# Substitutions in a nanobody designed against ComFB

A lone phenylalanine, set in a loop, stands out among the mostly helical and often polar residues of this binding site on competence protein ComFB from Eubacteriales. The binder was a 119-residue nanobody. All structures and changes in binding described here were computed, and none was measured.

Target sequence: MNKILHNLMEDLVIKQIDHIVDSFNCCKCEQCRLDIASYALNRLPAKYVVTTQGELITRLDSLDLQFETNVTTAITQGIILVGNNPRHEEFDN

Starting nanobody, numbered sequentially along its chain: QGQLVESGGGLVQPGGSLRLSCADAGSNFGLHVTAWYRQAPGKERELVARIMGKDSTSYADFVKGRFTISRDNAKSTLYLQMNSLKPEDTAMYYCARLVISGFGYVDYWGQGTRVTVSA

Computed backbone of the complex, before any changes:
């Protein structure tokens, strides 16, 4: 039996960040991606499931419009915040 | 919330077209997710379409192919082109600038513009 307990919101946010940041001119480094994800996850409800790894991937591809829009909105707000306050500004930015 | 103004609603016959506009006086218009919602009598508001970034759009299943969301960032204006209108599209239409705050989802709403589709 290969069941896992997992928060789908983490996977959804990370997946959507990579799609969304192409629509913005923002830093795509790992630090900024994690700061954006942290911002979004703290403003979205958790979505814990017990499932298999194969079933987990399938569930990530099946979202309604309002749910997808909520995730996208949280990420966009995080992009605005991170763009104004990057953690690595004194090194390269 | 008070900075969004919708216009362009009215009475049309089935099969007709309308173009809704929403002026947003706020700053950073192009950075936000903006959307059209509608509310028919006795129903809850429902998301019709949203746009973000340059031209990333998504639509509810019921409007697929008939409506087009767009925006002009220079004019800070959101549009909804509505074609092939049906009586079921009769509703108050609202534009929104979407935000998430605290533990809840918080929309900025306009006053709405009425769309009536009848013979």
């Amino acid at each position: 039996m290969n069941k896992i307990l997992h928060n789908l919101m983490e996977d959804l946010v990370i997946k959507q960040i990579d799609h969304i940041v192409d629509s913005f001119n923002c830093c795509k480094c790992e630090q900024c991606r994690l700061d954006i994800a942290s911002y979004a996850l703290n403003r979205l409800p958790a979505k814990y499931v017990v499932t298999t790894q194969g079933e987990l991937i399938t569930r990530l591809d099946s979202l309604d419009l309002q749910f997808e829009t909520n995730v996208t909105t949280a990420i966009t707000q995080g992009i605005i915040l991170v763009g104004n306050n990057p953690r690595h500004e004194e090194f390269d930015n | 919330q008070g900075q969004l103004v919708e216009s362009g609603g009215g009475l049309v016959q089935p099969g007709g077209s309308l173009r809704l506009s929403c002026a947003d006086a706020g700053s950073n218009f192009g950075l936000h997710v903006t959307a059209w919602y509608r509310q028919a009598p006795g129903k809850e508001r429902e998301l019709v379409a949203r746009i973000m970034g340059k031209d990333s759009t998504s639509y509810a299943d019921f409007v697929k192919g008939r409506f087009t969301i767009s925006r002009d960032n220079a004019k800070s204006t959101l549009y909804l082109q509505m074609n092939s209108l049906k009586p079921e599209d009769t509703a108050m239409y609202y534009c929104a600038r979407l935000v998430i705050s605290g533990f809840g989802y918080v929309d900025y709403w306009g006053q709405g513009t009425r769309v009536t589709v009848s013979a």

In the starting model, the nanobody's three CDR loops and part of its framework met a target helix bearing T69, T72, T73 and T76. Each variant was compared with the parent, meaning the best design up to that point, and replaced it only if predicted to bind better.

## S58G/V99T

S58 in CDR2 grazed target L65 and E68, while V99 in CDR3 grazed target T73 and Q77. Applied together, S58G/V99T was predicted to benefit binding, and both substitutions were kept. T99 hydrogen-bonded to Q77, which lost its bond to the backbone of binder I100, and G58 only brushed L65. The new hydroxyl may have helped, but neither substitution was tested alone.

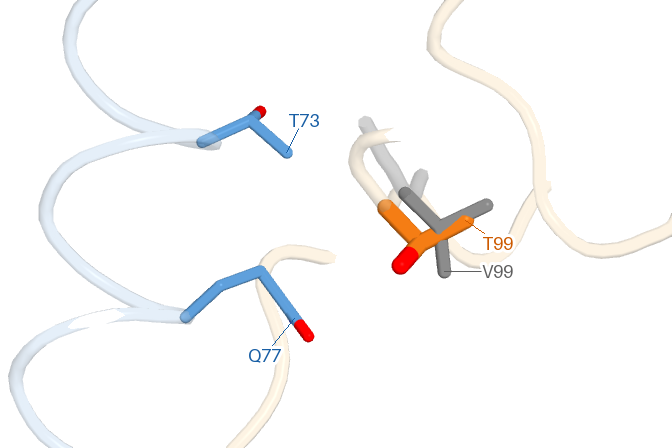
V99T beside target T73 and Q77, with the old side chain gray, the new one orange and target residues blue. Each close-up shows one of several predicted models, with close polar atoms joined by dashes; a bond that most other predictions lack is treated as absent in the text.

## S56Q

S56 in CDR2 had no lasting contact with the target. S56Q was expected to leave affinity intact, so serine stayed. Glutamine hydrogen-bonded to target S23 and the backbone of target H19, perhaps gaining no more than it cost to shed water and immobilize a flexible side chain.

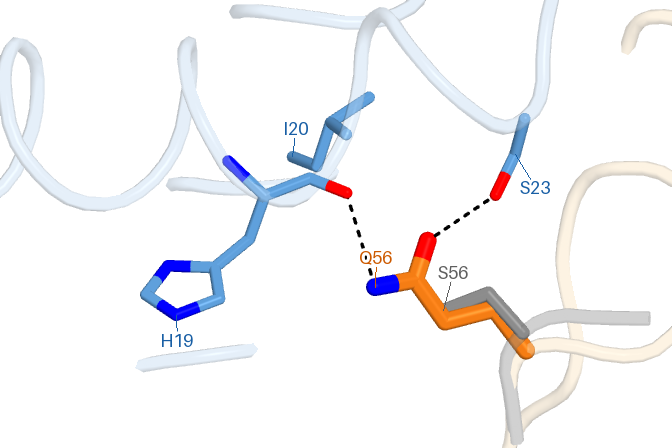
S56Q beside target H19, I20 and S23.

## G58Y

Binder G58 lightly touched target L65. The G58Y variant was modelled as binding far less avidly than the parent. It could not be placed reliably on the target, possibly because a position that had accepted serine and glycine lacked room for a ring.

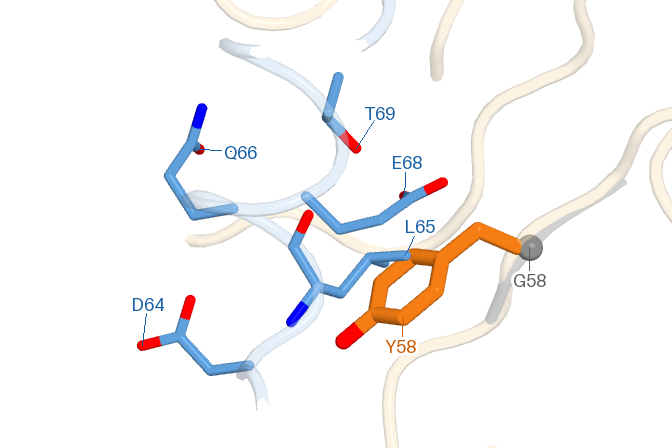
G58Y laid onto the parent's pose, near target L65, E68 and T69.

## Y59I

Y59 in CDR2 made only glancing contact with target L65. In this binder, Y59I was predicted to improve binding and was carried forward. Isoleucine touched L65 just as lightly, so the contacts did not explain the gain.

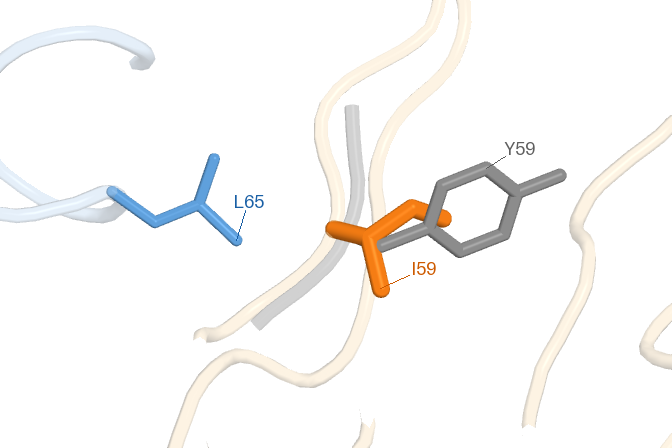
Y59I beside target L65.

## L98Y

L98 in CDR3 rested against target T73. L98Y was expected to lower affinity sharply. Tyrosine hydrogen-bonded to target Q66 and leaned on T69, but binder V33 lost target T76, and binder I100 lost target R43 and A74. The larger ring probably made its contacts at the expense of the surrounding fit.

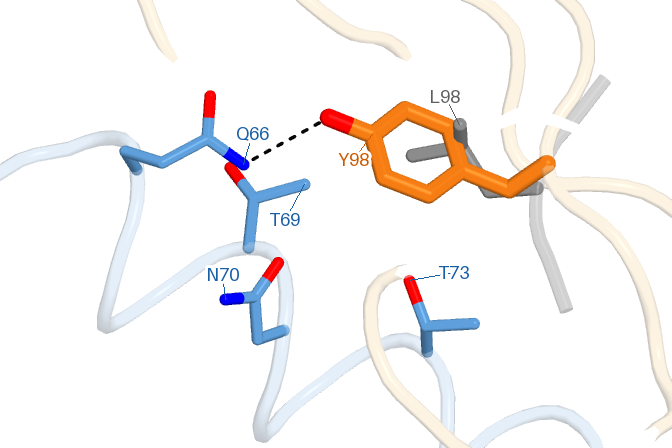
L98Y among target Q66, T69, N70 and T73.

## L31M

L31 in CDR1 lay against target I80. The L31M variant was predicted to bind much as the parent did. Methionine kept I80 and also reached the target's loop phenylalanine, F24, but the extra hydrophobic contact apparently added little.

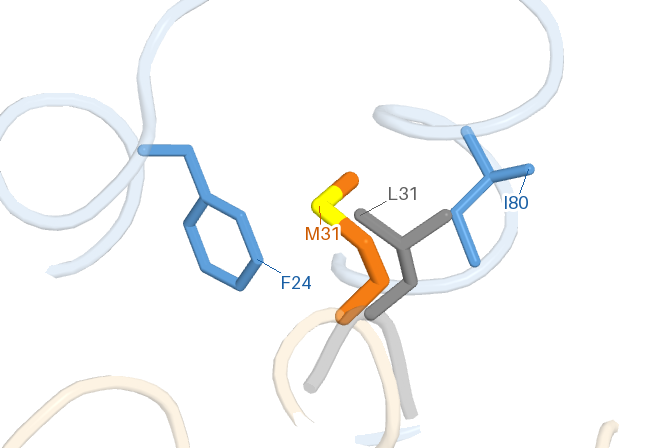
L31M beside target F24 and I80.

## M52A

M52 in CDR2 packed against target I20 and T72. M52A was predicted to be beneficial for binding and joined the parent.

Alanine itself only skimmed target S23, F24, T72 and T76. Around it, however, binder K54 formed a backbone-to-backbone hydrogen bond with S23, binder D55 also bonded to S23, and binder V33 regained an earlier contact with T72. Removing bulk probably let the loop settle closer. A side chain can make contacts of its own while holding its neighbors away from better ones.

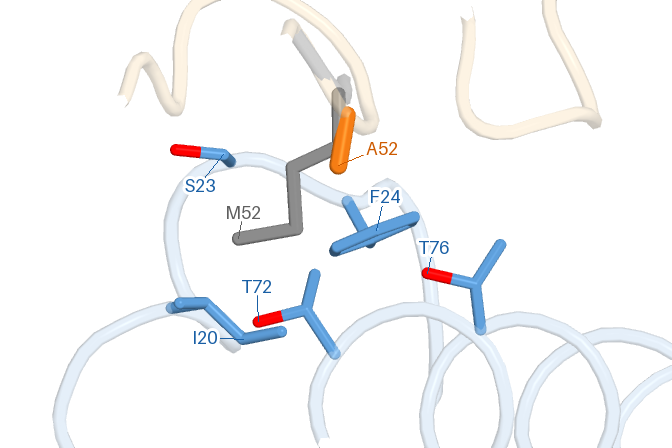
M52A among target I20, S23, F24, T72 and T76.

## L31I

Binder L31 still rested on target I80. L31I was expected to leave affinity essentially unchanged. The branched isomer kept that contact, which may have sufficed, although binder L98 lost its packing against target T73.

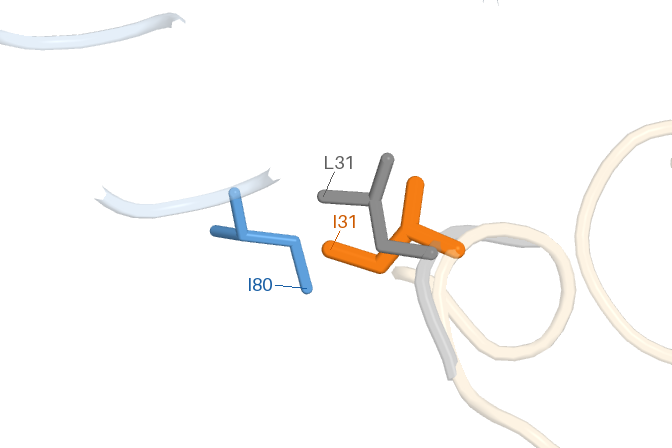
L31I beside target I80.

## Y105N

Y105 in CDR3 leaned on target N70. The Y105N variant was computed to bind about as avidly as the parent. Asparagine made no persistent contact, suggesting that the ring had contributed little.

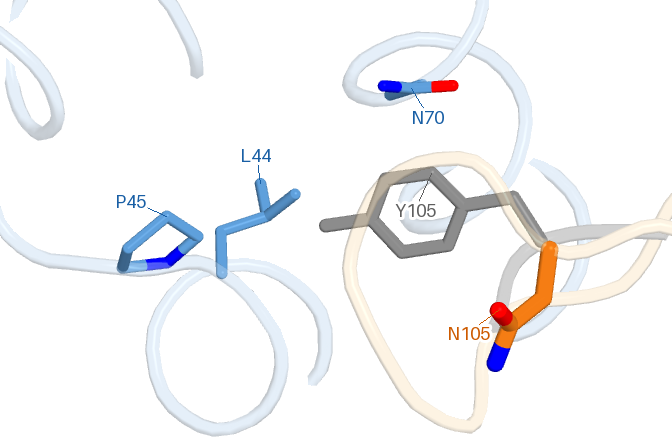
Y105N near target L44, P45 and N70.

## A52I

Binder A52 sat in light contact with target S23, F24, T72 and T76. A52I was predicted to be highly detrimental to binding. Isoleucine packed against target I20 and T72, as methionine had. Binder K54 and D55 lost their hydrogen bonds to S23, and binder S56 came away from I20. This supported the idea that bulk at position 52 propped CDR2 off the target.

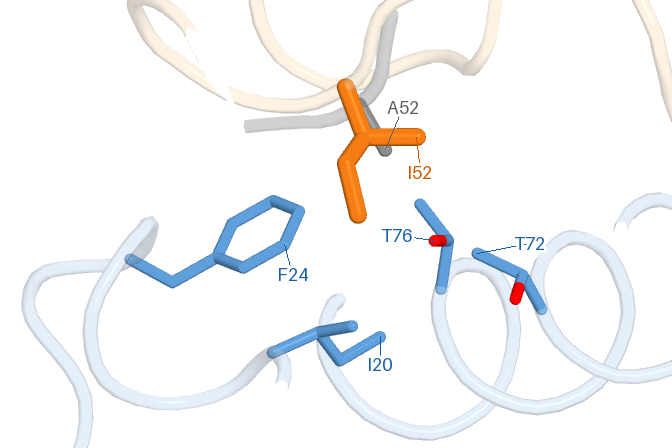
A52I among target I20, F24, T72 and T76.

## R50Y/T99R

R50 in CDR2 formed a salt bridge with target E68 and touched T69, while binder T99 hydrogen-bonded to target Q77. R50Y/T99R was expected to preserve affinity, and the parent stood.

Y50 hydrogen-bonded to target Q16 and E68 and lay against L65, E68, T69 and T72. R99 merely brushed target T73 and Q77. A gain at one position may have offset a loss at the other, or both may have been neutral.

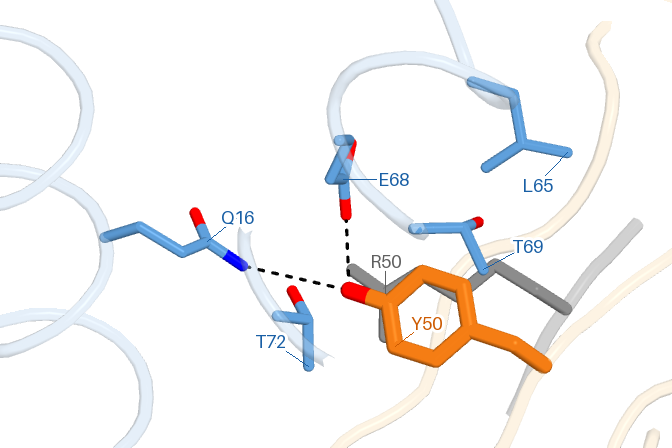
R50Y among target Q16, L65, E68, T69 and T72.

## V33T/I100K

V33 in CDR1 nestled against target T72, T73 and T76. I100 in CDR3 packed against target R43, T73, A74 and Q77, its backbone once again bonded to Q77. The V33T/I100K variant was predicted to bind far less avidly than the parent.

No dependable bound arrangement emerged. Threonine put a hydroxyl where a methyl had packed, and lysine may have brought positive charge close to R43. Either or both could have been responsible.

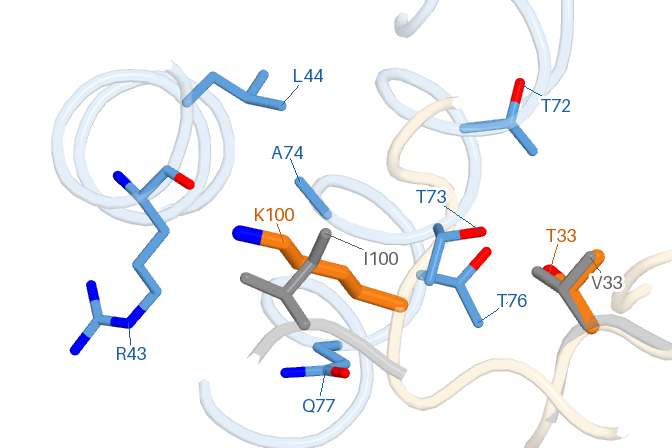
V33T/I100K laid onto the parent's pose, near target R43, T72, T73, T76 and Q77.

## Y105L

Binder Y105 lay against target N70. Y105L was predicted to be neutral for binding. Leucine touched N70 and target T73, while binder L98 lost T73. As with asparagine, the result suggested that position 105 did not need an aromatic ring.

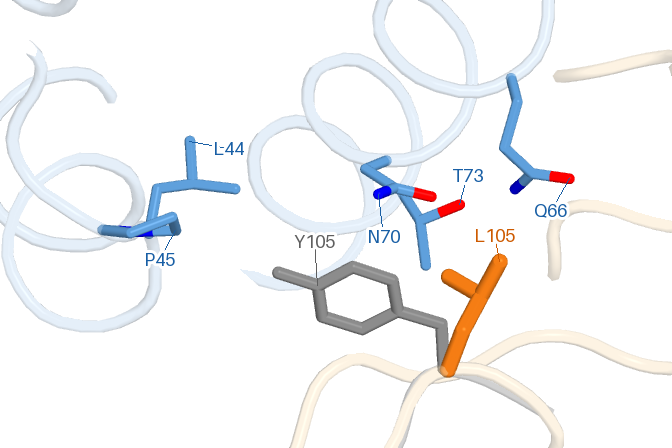
Y105L near target P45, N70 and T73.

## D55N

D55 in CDR2 hydrogen-bonded to target S23. D55N was expected to leave affinity where it was. The amide kept the bond, so the negative charge appeared dispensable.

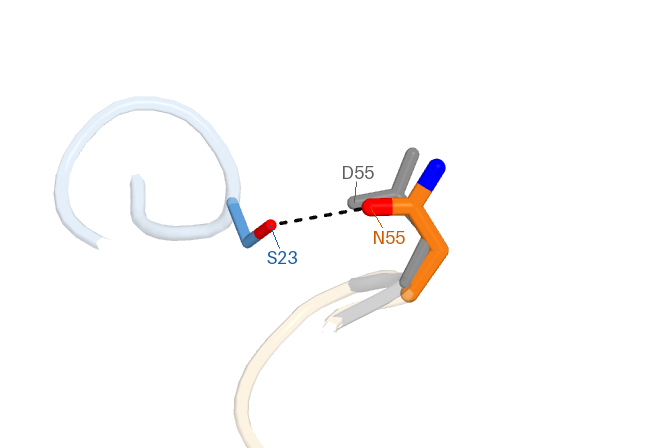
D55N beside target S23.

## R50H

Binder R50 paired its charge with target E68 and rested on T69. The R50H variant was modelled as binding about as well as the parent. Histidine packed against both residues and hydrogen-bonded to T69. Like tyrosine, it may have made up for the salt bridge through packing and hydrogen bonding.

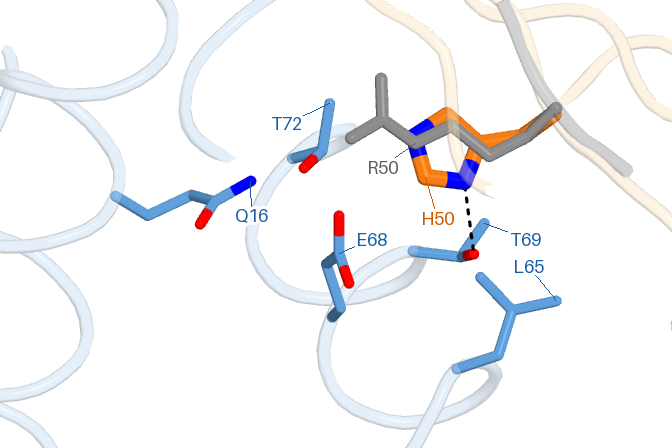
R50H near target E68, T69 and T72.

## S56L

In this parent, binder S56 touched target I20, and its backbone hydrogen-bonded to target S23. S56L was expected to lower affinity. Leucine packed against target H19, I20 and S23, but binder R50 lost its salt bridge and binder D55 its bond to S23.

A branched hydrophobic side chain may have displaced the closely fitted loop. Glutamine had been tolerated here, but it was polar and was tried before M52A.

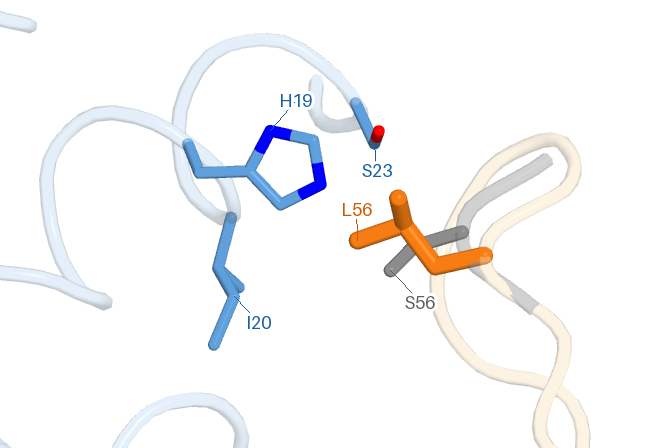
S56L beside target H19, I20 and S23.

## V33H

Binder V33 sat against the target threonines T72, T73 and T76. V33H was predicted to be severely detrimental to binding. The model gave no trustworthy placement, plausibly because histidine was too large or too polar for the space valine filled.

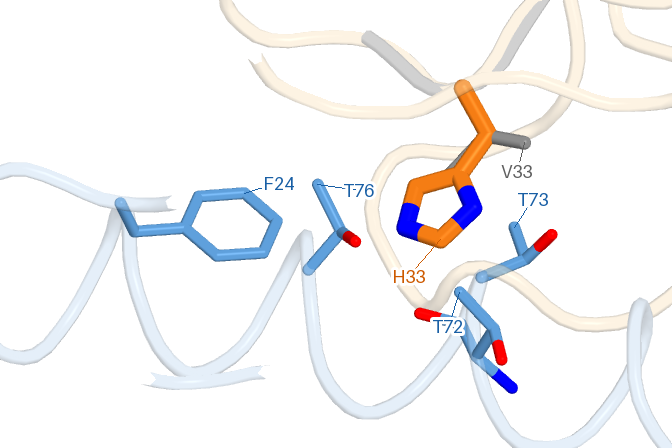
V33H laid onto the parent's pose, near target F24, T72, T73 and T76.

## L31R

Binder L31 contacted target I80. The L31R variant was predicted to bind about as avidly as the parent. Arginine also lay against I80, probably using its hydrocarbon stem while leaving its charge in water.

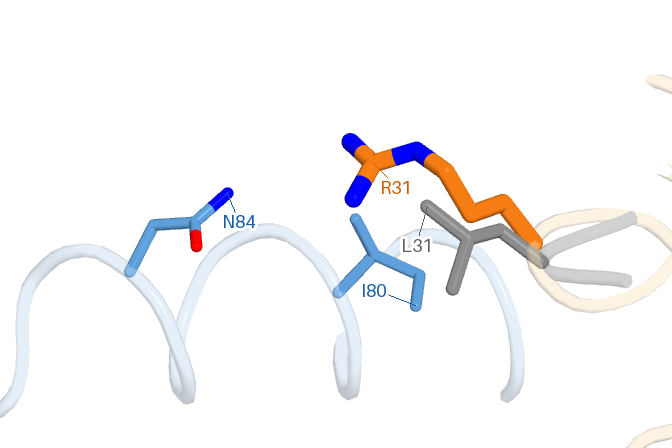
L31R beside target I80 and N84.

## V33Y/K54T

Binder V33 met target T72, T73 and T76, while K54 in CDR2 touched target S23 and bonded to it backbone to backbone. V33Y/K54T was expected to reduce affinity greatly, and no reliable complex was found. Crowding at position 33 would agree with the histidine result, though a contribution from K54T could not be excluded.

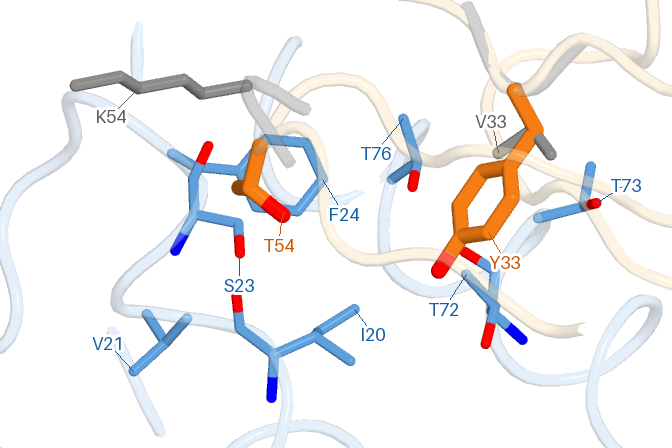
V33Y/K54T laid onto the parent's pose, near target S23, F24, T72, T73 and T76.

## The final design: M52A/S58G/Y59I/V99T

The best design carried M52A/S58G/Y59I/V99T. It was predicted to bind far better than the starting nanobody, with moderate confidence in the modelled interface.

Final sequence: QGQLVESGGGLVQPGGSLRLSCADAGSNFGLHVTAWYRQAPGKERELVARIAGKDSTGIADFVKGRFTISRDNAKSTLYLQMNSLKPEDTAMYYCARLTISGFGYVDYWGQGTRVTVSA

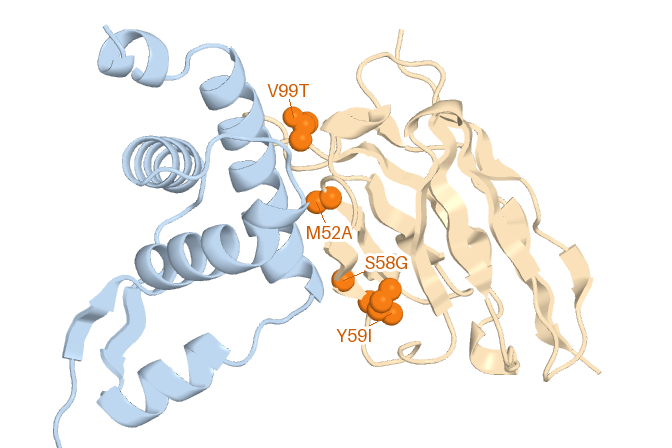
The final complex, with the target pale blue, the binder pale orange and the side chains changed from the start as orange spheres.

## What ComFB wants from a binder

The predictions favored aliphatic side chains against the target's threonine-rich helix: binder V33 on T72, T73 and T76, L98 on T73, and I100 around T73, A74 and nearby R43. Binder T99 added a hydrogen bond to target Q77. In the framework, Y37 bonded to target Q66 and L47 covered target L65, Q66 and T69, though neither was varied.

In CDR2, they favored a small residue at 52, which seemed to let binder residues 54 to 56 hydrogen-bond to target S23. Serine at 56, glycine at 58 and isoleucine at 59 completed the preferred loop. Position 50 accepted polar rings facing target E68 as well as arginine, 55 accepted an uncharged amide, and 31 and 105 tolerated every replacement tried.

The predictions argued against rings at binder positions 33, 58 and 98, against bulky hydrophobic residues at 52 and 56, and against making 33 and 100 polar together. Above all, they favored side chains that let their neighbors stay against the target, since new contacts alone often brought no predicted gain.